# Designing a nanobody against a polyhydroxyalkanoic acid system protein

The target was a polyhydroxyalkanoic acid system protein from Planctomycetia, or possibly one domain of it.

Target sequence: MPGFLTAVDHSLGQAEAQARVSTFLDQVQKQYQDMVSSWSGEWEENELNFELIAMNMKVTGVLEVTEDAVLVGGKIPFAMMMFKGRMENTMREELRKLLA

The binder was a nanobody (VHH) of 122 residues, numbered sequentially along its chain rather than by an antibody scheme.

Starting design: EVQLQASGGGLVQAGGSLRLSCAASGSGVSIAAGAWYRQSPGKERELVAKSYGESTKYADSVKGRFTISNDAAKNTVDLQMNSLKPEDTAVYYCNAAVFYERDGRVYLDDVWGQGTQVTVSS

In silico complex, binder last:
């Protein structure tokens, strides 16, 4: 039962927040090419099912954009559980910058 | 399969306090965001308080009197209601965004609990 979870509030409304998230994700592999080797995701309305390969390990999860928050949760390999807290903090900080 | 159980309602005199609790059931569940809503007869359901991550929001009518909290260890979202007024009389409903794992995948559901009656007598 491994996992990560973070939530970040915003005041953009769903449409603007989702557009920013979608644009960022289109570029995430290029921006973080030292850490992320591949990225894929499928939107269903305001929910994104995603998969990424980071440091040769698979991370999968779900992201939801609401009118006032972005919620992210997922699975990480057991070998990465020691990094759970740092990963959650990093995602939170990136989302805060993106949604400010 | 994920269910929310609301509890803690009842009858209280004006000025009193109540604590509502909303517990998520199910294996491998985590509450990402929680909220409490209320509905008075003849009115629409309104948001009372919402908690997501480190942030909270409150309806203007309850600010300073109500406190929402999320306990990850117990998988609960609680609403502490102080300085209650007759205007707070309503059925209170909890709502949560819940991550859970099934068959090696993570899912996100928006789940509602059953209502719990709060009655504040003057």

The site lay mostly on the target's β-strands. Leu5, Val62, Leu71, Val72, Gly73 and Gly74 formed a largely nonpolar patch, accompanied by the acidic Asp9, Glu64 and Asp68, the basic Lys75, and the amino terminus. All structures here were modelled, and every effect on binding is a prediction rather than a measurement. Each trial altered the current lead, the best design up to that point, and was compared with it.

Trial 1. The mutation p.Arg105Glu reversed the charge of a CDR3 residue that only grazed the target's Asn49. The binder ended up with about the same predicted affinity as before. Glu105 found no lasting partner, suggesting that charge mattered little at this edge of the interface. The starting design remained the lead.

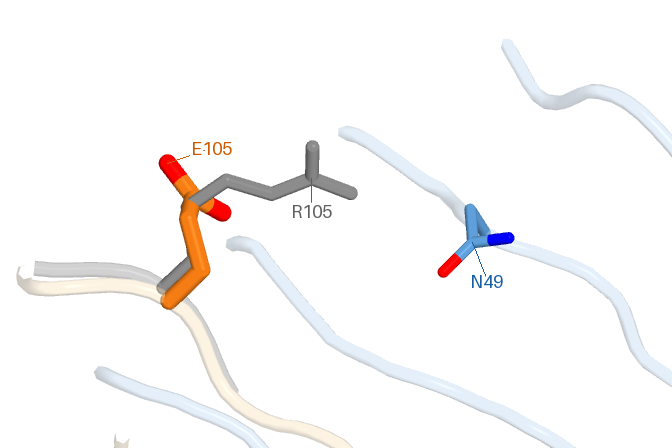
The binder's p.Arg105Glu beside target Asn49, with the old side chain in gray, the new one in orange and the target in blue, as in all the close-ups. These views use one predicted model apiece and draw its polar contacts as dashes; some don't hold up in repeat predictions, and the text doesn't count them.

Trial 2. In p.Lys57Asn/p.Val106Ile, the original CDR2 lysine had brushed the target's Asp68, while the CDR3 valine had rested against its Gly74 and Lys75. This variant was predicted to engage the target about as strongly as the current lead did. Asn57 made no stable contact, and the longer Ile106 additionally reached target Pro2 and Val62. The extra packing brought no evident net benefit, and the pair was dropped.

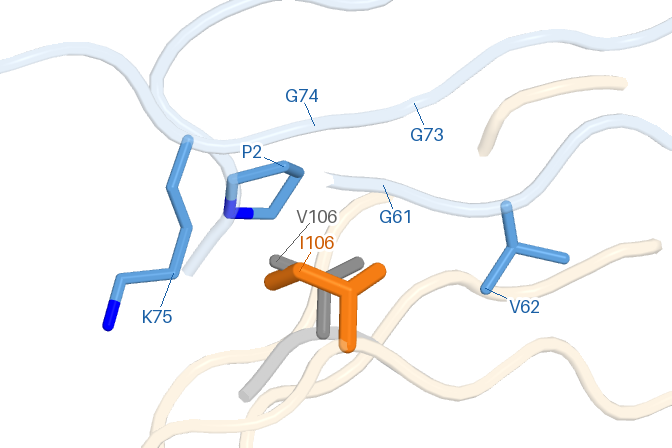
The mutation p.Val106Ile among target Pro2, Val62, Gly74 and Lys75.

Trial 3. The mutation p.Phe99Ser removed a CDR3 ring that lay across the target's Leu5, Leu71, Val72 and Gly73. The modelled association seemed to hold. Of those partners, Ser99 kept only Leu5, but the binder's Val106 and Leu108 picked up Gly73 and Leu71, respectively. These neighbours may have compensated for the missing ring. The lead kept Phe99.

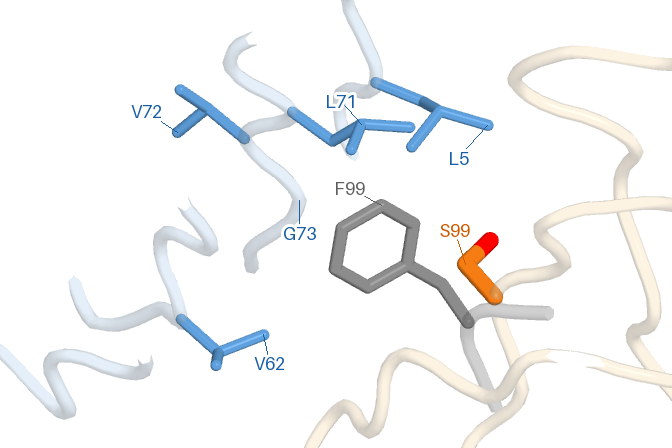
The mutation p.Phe99Ser facing target Leu5, Leu71, Val72 and Gly73.

Trial 4. The pair p.Tyr52Phe/p.Ser55Asp altered CDR2, where the tyrosine had leaned on the target's Asp9 and Ala69 and the serine had hydrogen-bonded to Asp9. It weakened the predicted interaction and was discarded. Phe52 preserved the packing, whereas Asp55 traded the hydrogen bond for a negative charge close to Asp9. Repulsion plausibly outweighed its new salt bridge to target Arg96, although this trial alone could not separate the mutations.

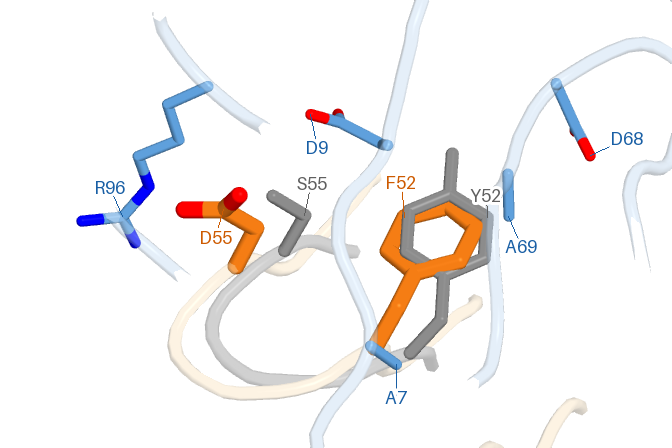
The mutations p.Tyr52Phe/p.Ser55Asp near target Asp9, Ala69 and Arg96.

Trial 5. The mutation p.Ala32Lys put a long, charged side chain in CDR1, where a methyl group had touched the target's Leu5. The expected effect on affinity was strongly detrimental. Lys32 still met Leu5 and hydrogen-bonded to its backbone, but the binder's Phe99 lost target Leu71. The lysine probably crowded this nonpolar patch and was costly to withdraw from water. Ala32 stayed.

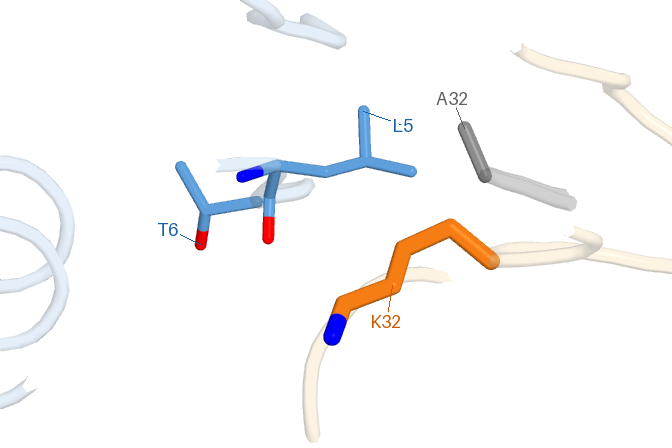
The mutation p.Ala32Lys beside target Leu5 and Thr6.

Trial 6. With p.Phe99Leu, an aliphatic side chain replaced the ring covering the target's Leu5 and Leu71 to Gly73. The binder was predicted to bind about as well as before. Leu99 contacted target Pro2, Leu5 and Gly73, while the binder's Leu108 took over Leu71. As with serine, a neighbour appeared to make up the loss, and the lead was unchanged.

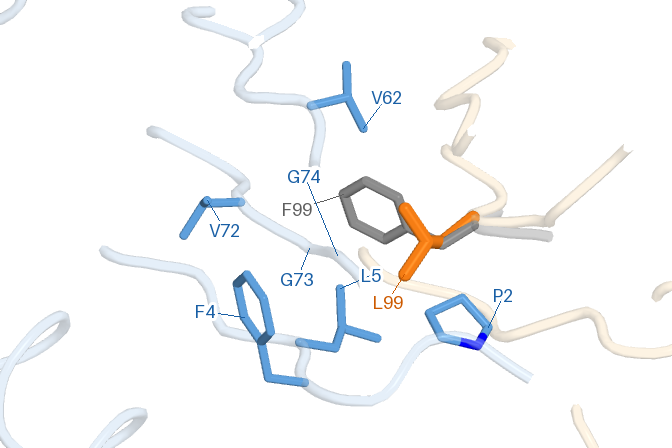
The mutation p.Phe99Leu near target Pro2, Leu5 and Gly73.

Trial 7. The mutation p.Gly28Trp added a large aromatic side chain at a CDR1 position that had scarcely reached the target's Met1. The variant engaged the target more strongly in the prediction than the current lead did. Trp28 lay against Met1 and Gly74 and hydrogen-bonded to the Met1 backbone, while the binder's Val106 gained target Val62. The indole likely filled unused space, since a glycine on the target leaves backbone open to a flat ring. This design became the lead.

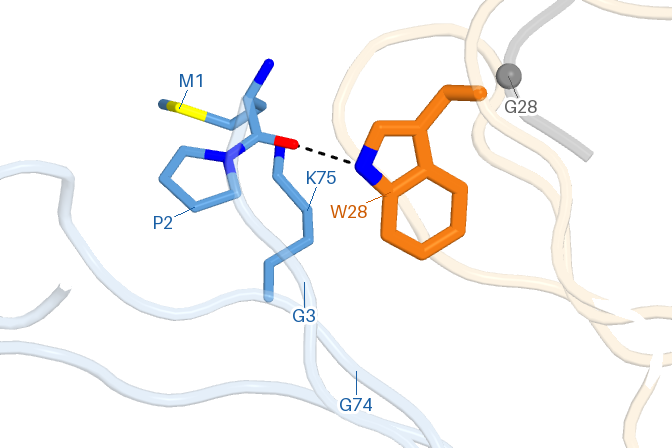
The mutation p.Gly28Trp beside target Met1, Gly74 and Lys75.

Trial 8. In p.Ser30Gly/p.Lys50Phe, the CDR1 serine had been in marginal contact with the target's Leu5, and the CDR2 lysine had formed a salt bridge with its Asp68. The predicted association deteriorated sharply. The binder could not be placed reliably, so no new contacts could be read. Losing the salt bridge was a plausible cause, but a more flexible CDR1 could also have contributed. Neither mutation was kept.

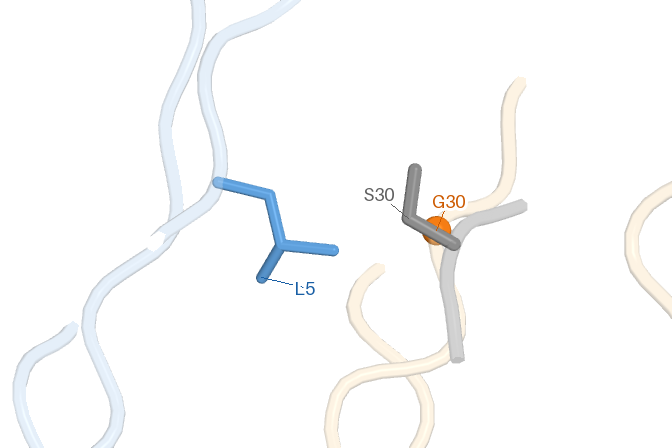
The mutation p.Ser30Gly near target Leu5.

Trial 9. The pair p.Glu101Asp/p.Asp110Tyr changed CDR3, where the glutamate had made a salt bridge with the target's Lys75 and the aspartate had lacked a steady partner. It strengthened the computed interaction. The shorter Asp101 preserved the bridge, and Tyr110 both packed against and hydrogen-bonded to target Glu64, although the binder's Trp28 lost its hydrogen bond. The added tyrosine contact was the likelier explanation, but the trial tested only the pair. Both entered the lead.

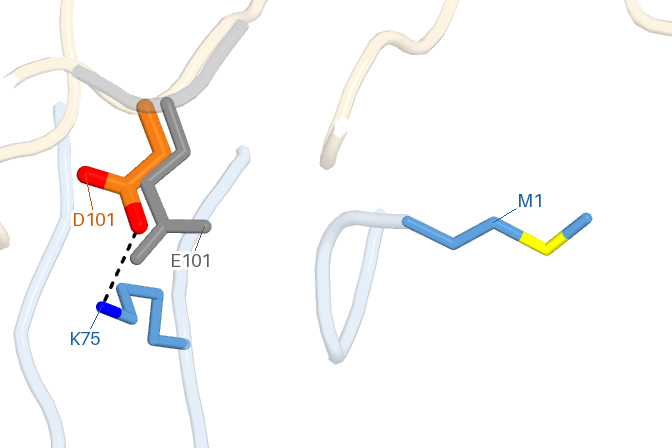
The mutation p.Glu101Asp near target Met1 and Lys75.

Trial 10. The pair p.Ser27Ala/p.Phe99Trp replaced a CDR1 serine that skimmed the target's Met1 and enlarged the CDR3 ring, which by now also touched target Val62. The expected effect on affinity was severely detrimental. Ala27 had no stable contact, and Trp99 kept Leu5 and Gly73 and reached Gly74, but lost Val62, Leu71 and Val72. The bulkier ring may have fitted poorly, though a contribution from Ala27 could not be excluded. The pair was rejected.

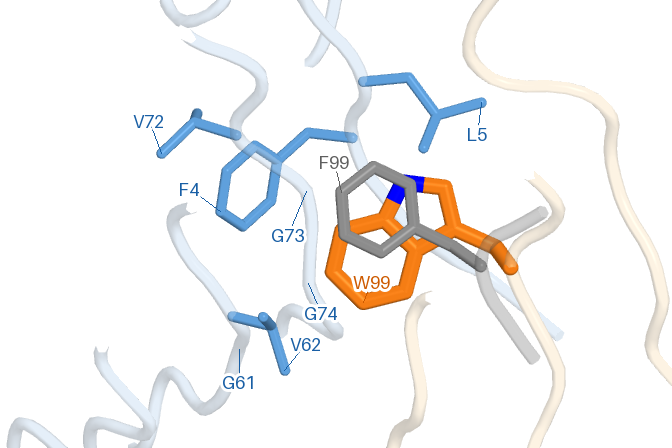
The mutation p.Phe99Trp facing target Leu5, Val62, Gly73 and Gly74.

Trial 11. The mutation p.Phe99Leu was tried again, now in the lead carrying Trp28, Asp101 and Tyr110, where the ring spanned the target's Leu5, Val62 and Leu71 to Gly73. This time the binder ended up with weaker predicted binding. Leu99 again touched target Pro2, Leu5 and Gly73, but the binder's Leu108 gained Val62 instead of taking over Leu71. The surrounding residues apparently compensated less well in this background, so Phe99 stayed.

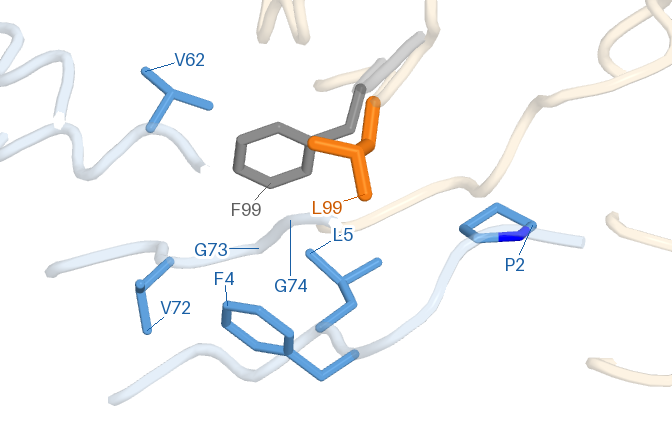
The mutation p.Phe99Leu in the later background, near target Pro2, Leu5, Val62 and Gly73.

Trial 12. The mutation p.Arg105Asn neutralized the CDR3 residue that lightly touched the target's Asn49. The variant was predicted to engage the target as strongly as the current lead did, and was not adopted. Like glutamate earlier, Asn105 had no persistent contact, supporting the view that this position was peripheral.

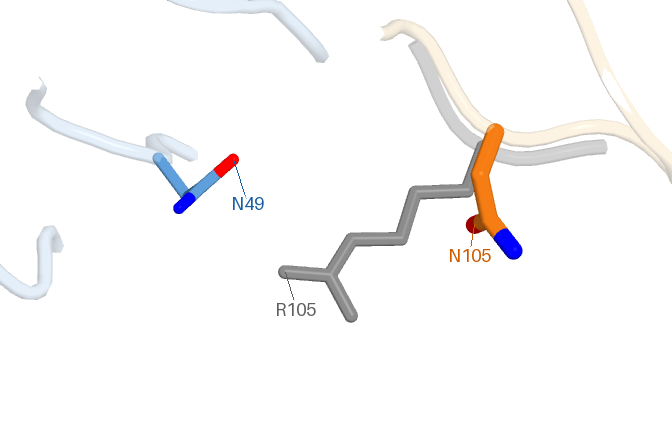
The mutation p.Arg105Asn beside target Asn49.

Trial 13. With p.Ile31Tyr, an aromatic residue replaced a CDR1 isoleucine that had only slight contact with the target's Leu5. The modelled association seemed to deteriorate. Tyr31 remained just as marginal, and the binder's Trp28 even gained target Gly3, so the contacts did not explain the loss. Ile31 was retained.

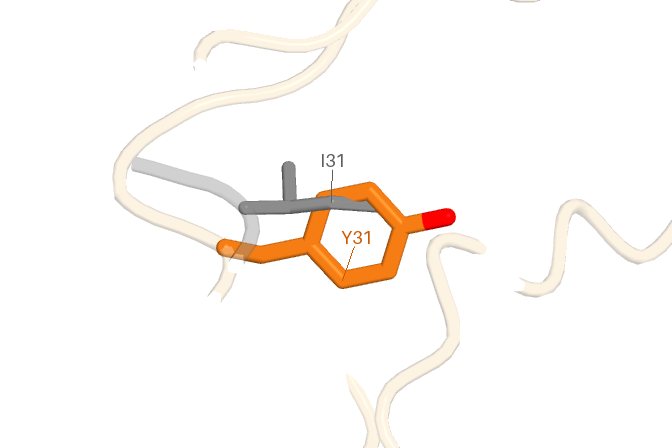
The mutation p.Ile31Tyr, with no target residue close enough to be drawn.

Trial 14. The mutation p.Phe99Val put a short, branched side chain in place of the ring over the target's nonpolar patch. It greatly weakened the predicted interaction. Val99 held on to target Leu5 and Gly73 but missed Val62, Leu71 and Val72, and the binder's Val106 also lost Val62. Serine had been tolerated in the starting design, so small size alone was no explanation; the later lead seemed to depend more on the ring. Phe99 stayed.

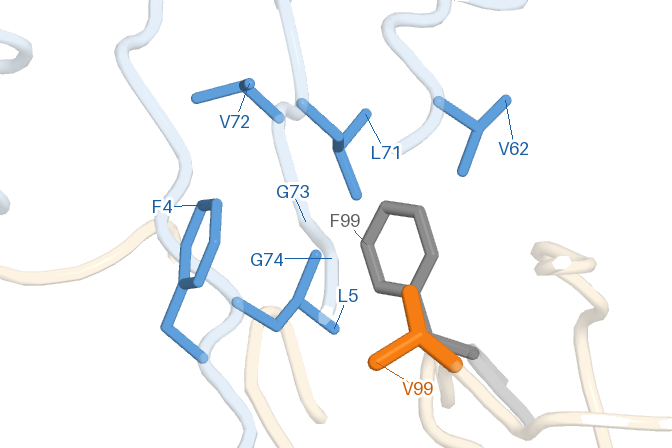
The mutation p.Phe99Val facing target Leu5, Val62, Leu71 and Gly73.

Trial 15. The mutation p.Tyr110Asn shortened the CDR3 side chain that lay against the target's Glu64 and hydrogen-bonded to it. The expected effect on affinity was detrimental. Asn110 made no steady contact, presumably because it lacked the reach and surface of tyrosine. Since Asp101 was still present, this isolated a contribution from Tyr110, which remained in the lead.

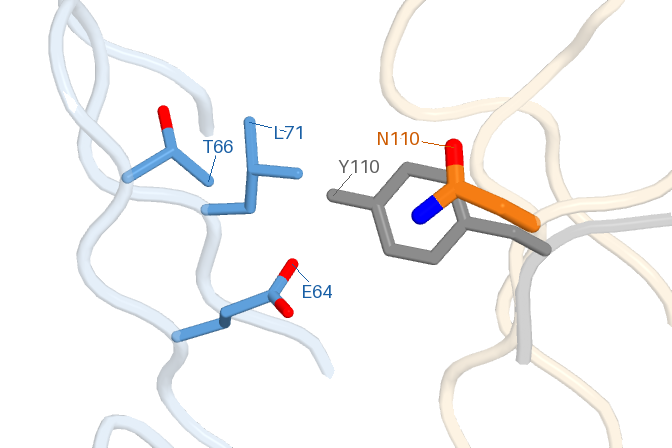
The mutation p.Tyr110Asn near target Glu64, Thr66 and Leu71.

Trial 16. The mutation p.Tyr107Gln removed a CDR3 ring that just brushed the target's Val62. Predicted binding ended up much as before. Gln107 touched Val62 equally lightly, suggesting little need for an aromatic residue here. The binder's Trp28 exchanged its packing on target Met1 for Gly3 and Gly74 and regained its hydrogen bond, without evident benefit. The lead stood.

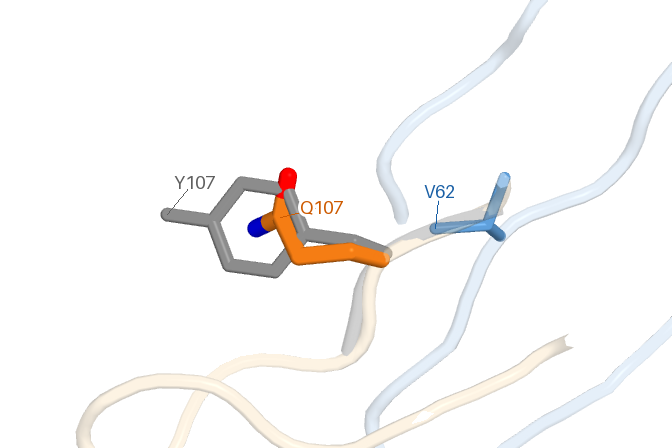
The mutation p.Tyr107Gln beside target Val62.

Trial 17. The mutation p.Tyr52Phe, now alone, removed the hydroxyl from the CDR2 ring resting on the target's Asp9, Asp68 and Ala69. The variant matched the current lead in predicted binding and was not adopted. Phe52 kept the same partners, so the hydroxyl appeared dispensable. Although the background differed, this pointed to Asp55 as the likely problem in trial 4.

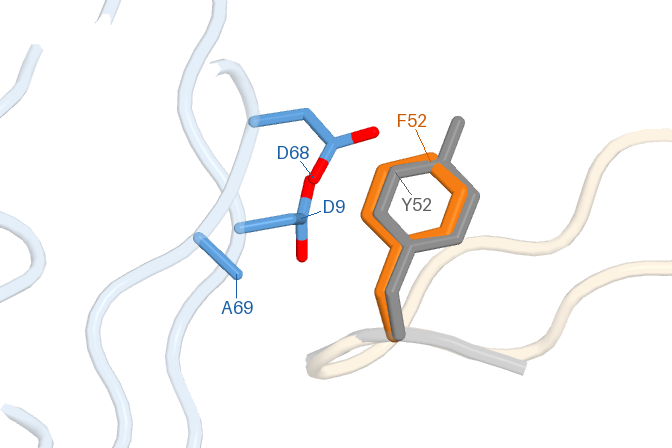
The mutation p.Tyr52Phe against target Asp9, Asp68 and Ala69.

Trial 18. With p.Ser30Phe, a hydrophobic ring replaced a CDR1 serine that now touched the target's Pro2. The modelled association seemed to improve. Phe30 settled on target Gly3, while the binder's Trp28 shifted its contacts as in trial 16. That shift had brought no gain there, so the new ring covering an exposed glycine was the more likely cause. This design became the lead.

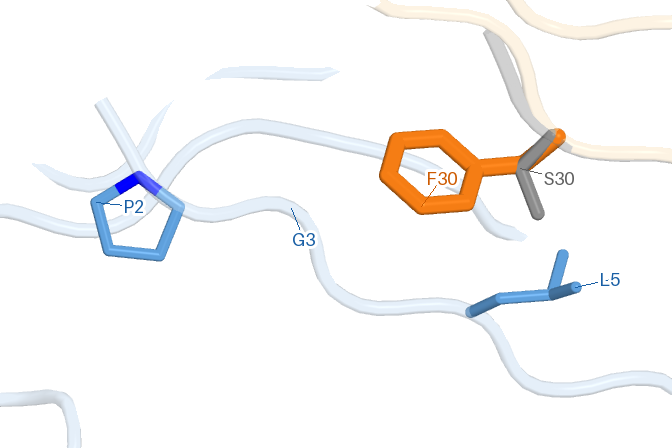
The mutation p.Ser30Phe near target Pro2, Gly3 and Leu5.

Trial 19. The mutation p.Gly104Gln added a side chain to a CDR3 residue whose backbone hydrogen-bonded to the target's Lys75. It left the predicted interaction essentially alone. Gln104 lost that bond and only grazed Lys75, while the binder's Tyr52 picked up target Ala69. The bond was perhaps worth little, or its loss was offset. The lead kept Gly104.

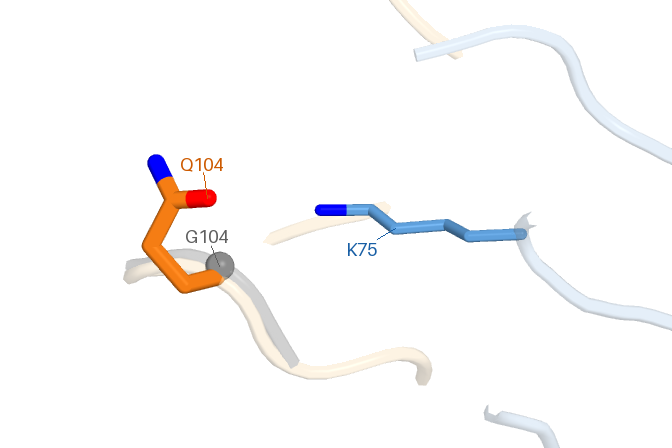
The mutation p.Gly104Gln beside target Lys75.

The best design overall was the lead from trial 18, carrying p.Gly28Trp/p.Ser30Phe/p.Glu101Asp/p.Asp110Tyr. It was predicted to bind far better than the starting design, and its interface was modelled with confidence.

Final design: EVQLQASGGGLVQAGGSLRLSCAASGSWVFIAAGAWYRQSPGKERELVAKSYGESTKYADSVKGRFTISNDAAKNTVDLQMNSLKPEDTAVYYCNAAVFYDRDGRVYLDYVWGQGTQVTVSS

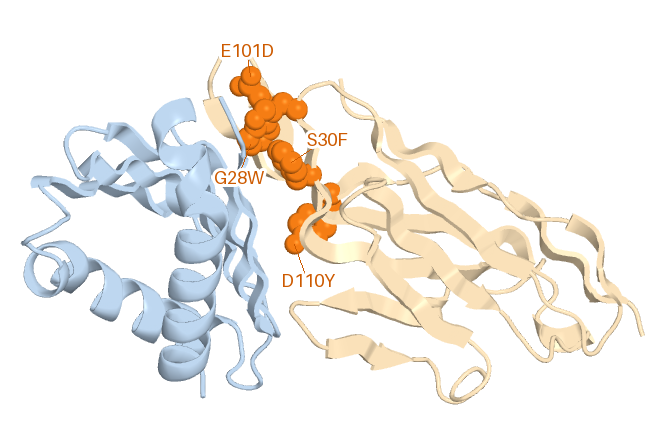
The whole final complex, with the target in pale blue, the binder in pale orange and the side chains that differ from the start as orange spheres.

For this target, the predictions favored aromatic residues over open, glycine-rich surface: binder Trp28 against target Gly3, Gly74 and Lys75, and binder Phe30 against Gly3. Once the interface had grown, they also favored phenylalanine at binder position 99, spanning target Leu5, Val62 and Leu71 to Gly73, with the small Ala32 and nonpolar Val106 sharing that patch.

Around this core, the preferred design gave the target's charged residues suitable partners: Tyr110 for Glu64, a carboxylate at position 101 for Lys75, and Lys50 for Asp68, although the last was never tested alone. Target Asp9 was met by the neutral Ser55 and by a ring at position 52, either tyrosine or phenylalanine. Binder positions 104, 105 and 107 tolerated the substitutions tried.

The predictions argued against lysine at binder position 32, tyrosine at 31, asparagine at 110, and leucine or valine at 99 in the later design. Less certainly, because they came in pairs, they also disfavored tryptophan at 99, loss of Lys50, and an acid at 55 beside the target's Asp9.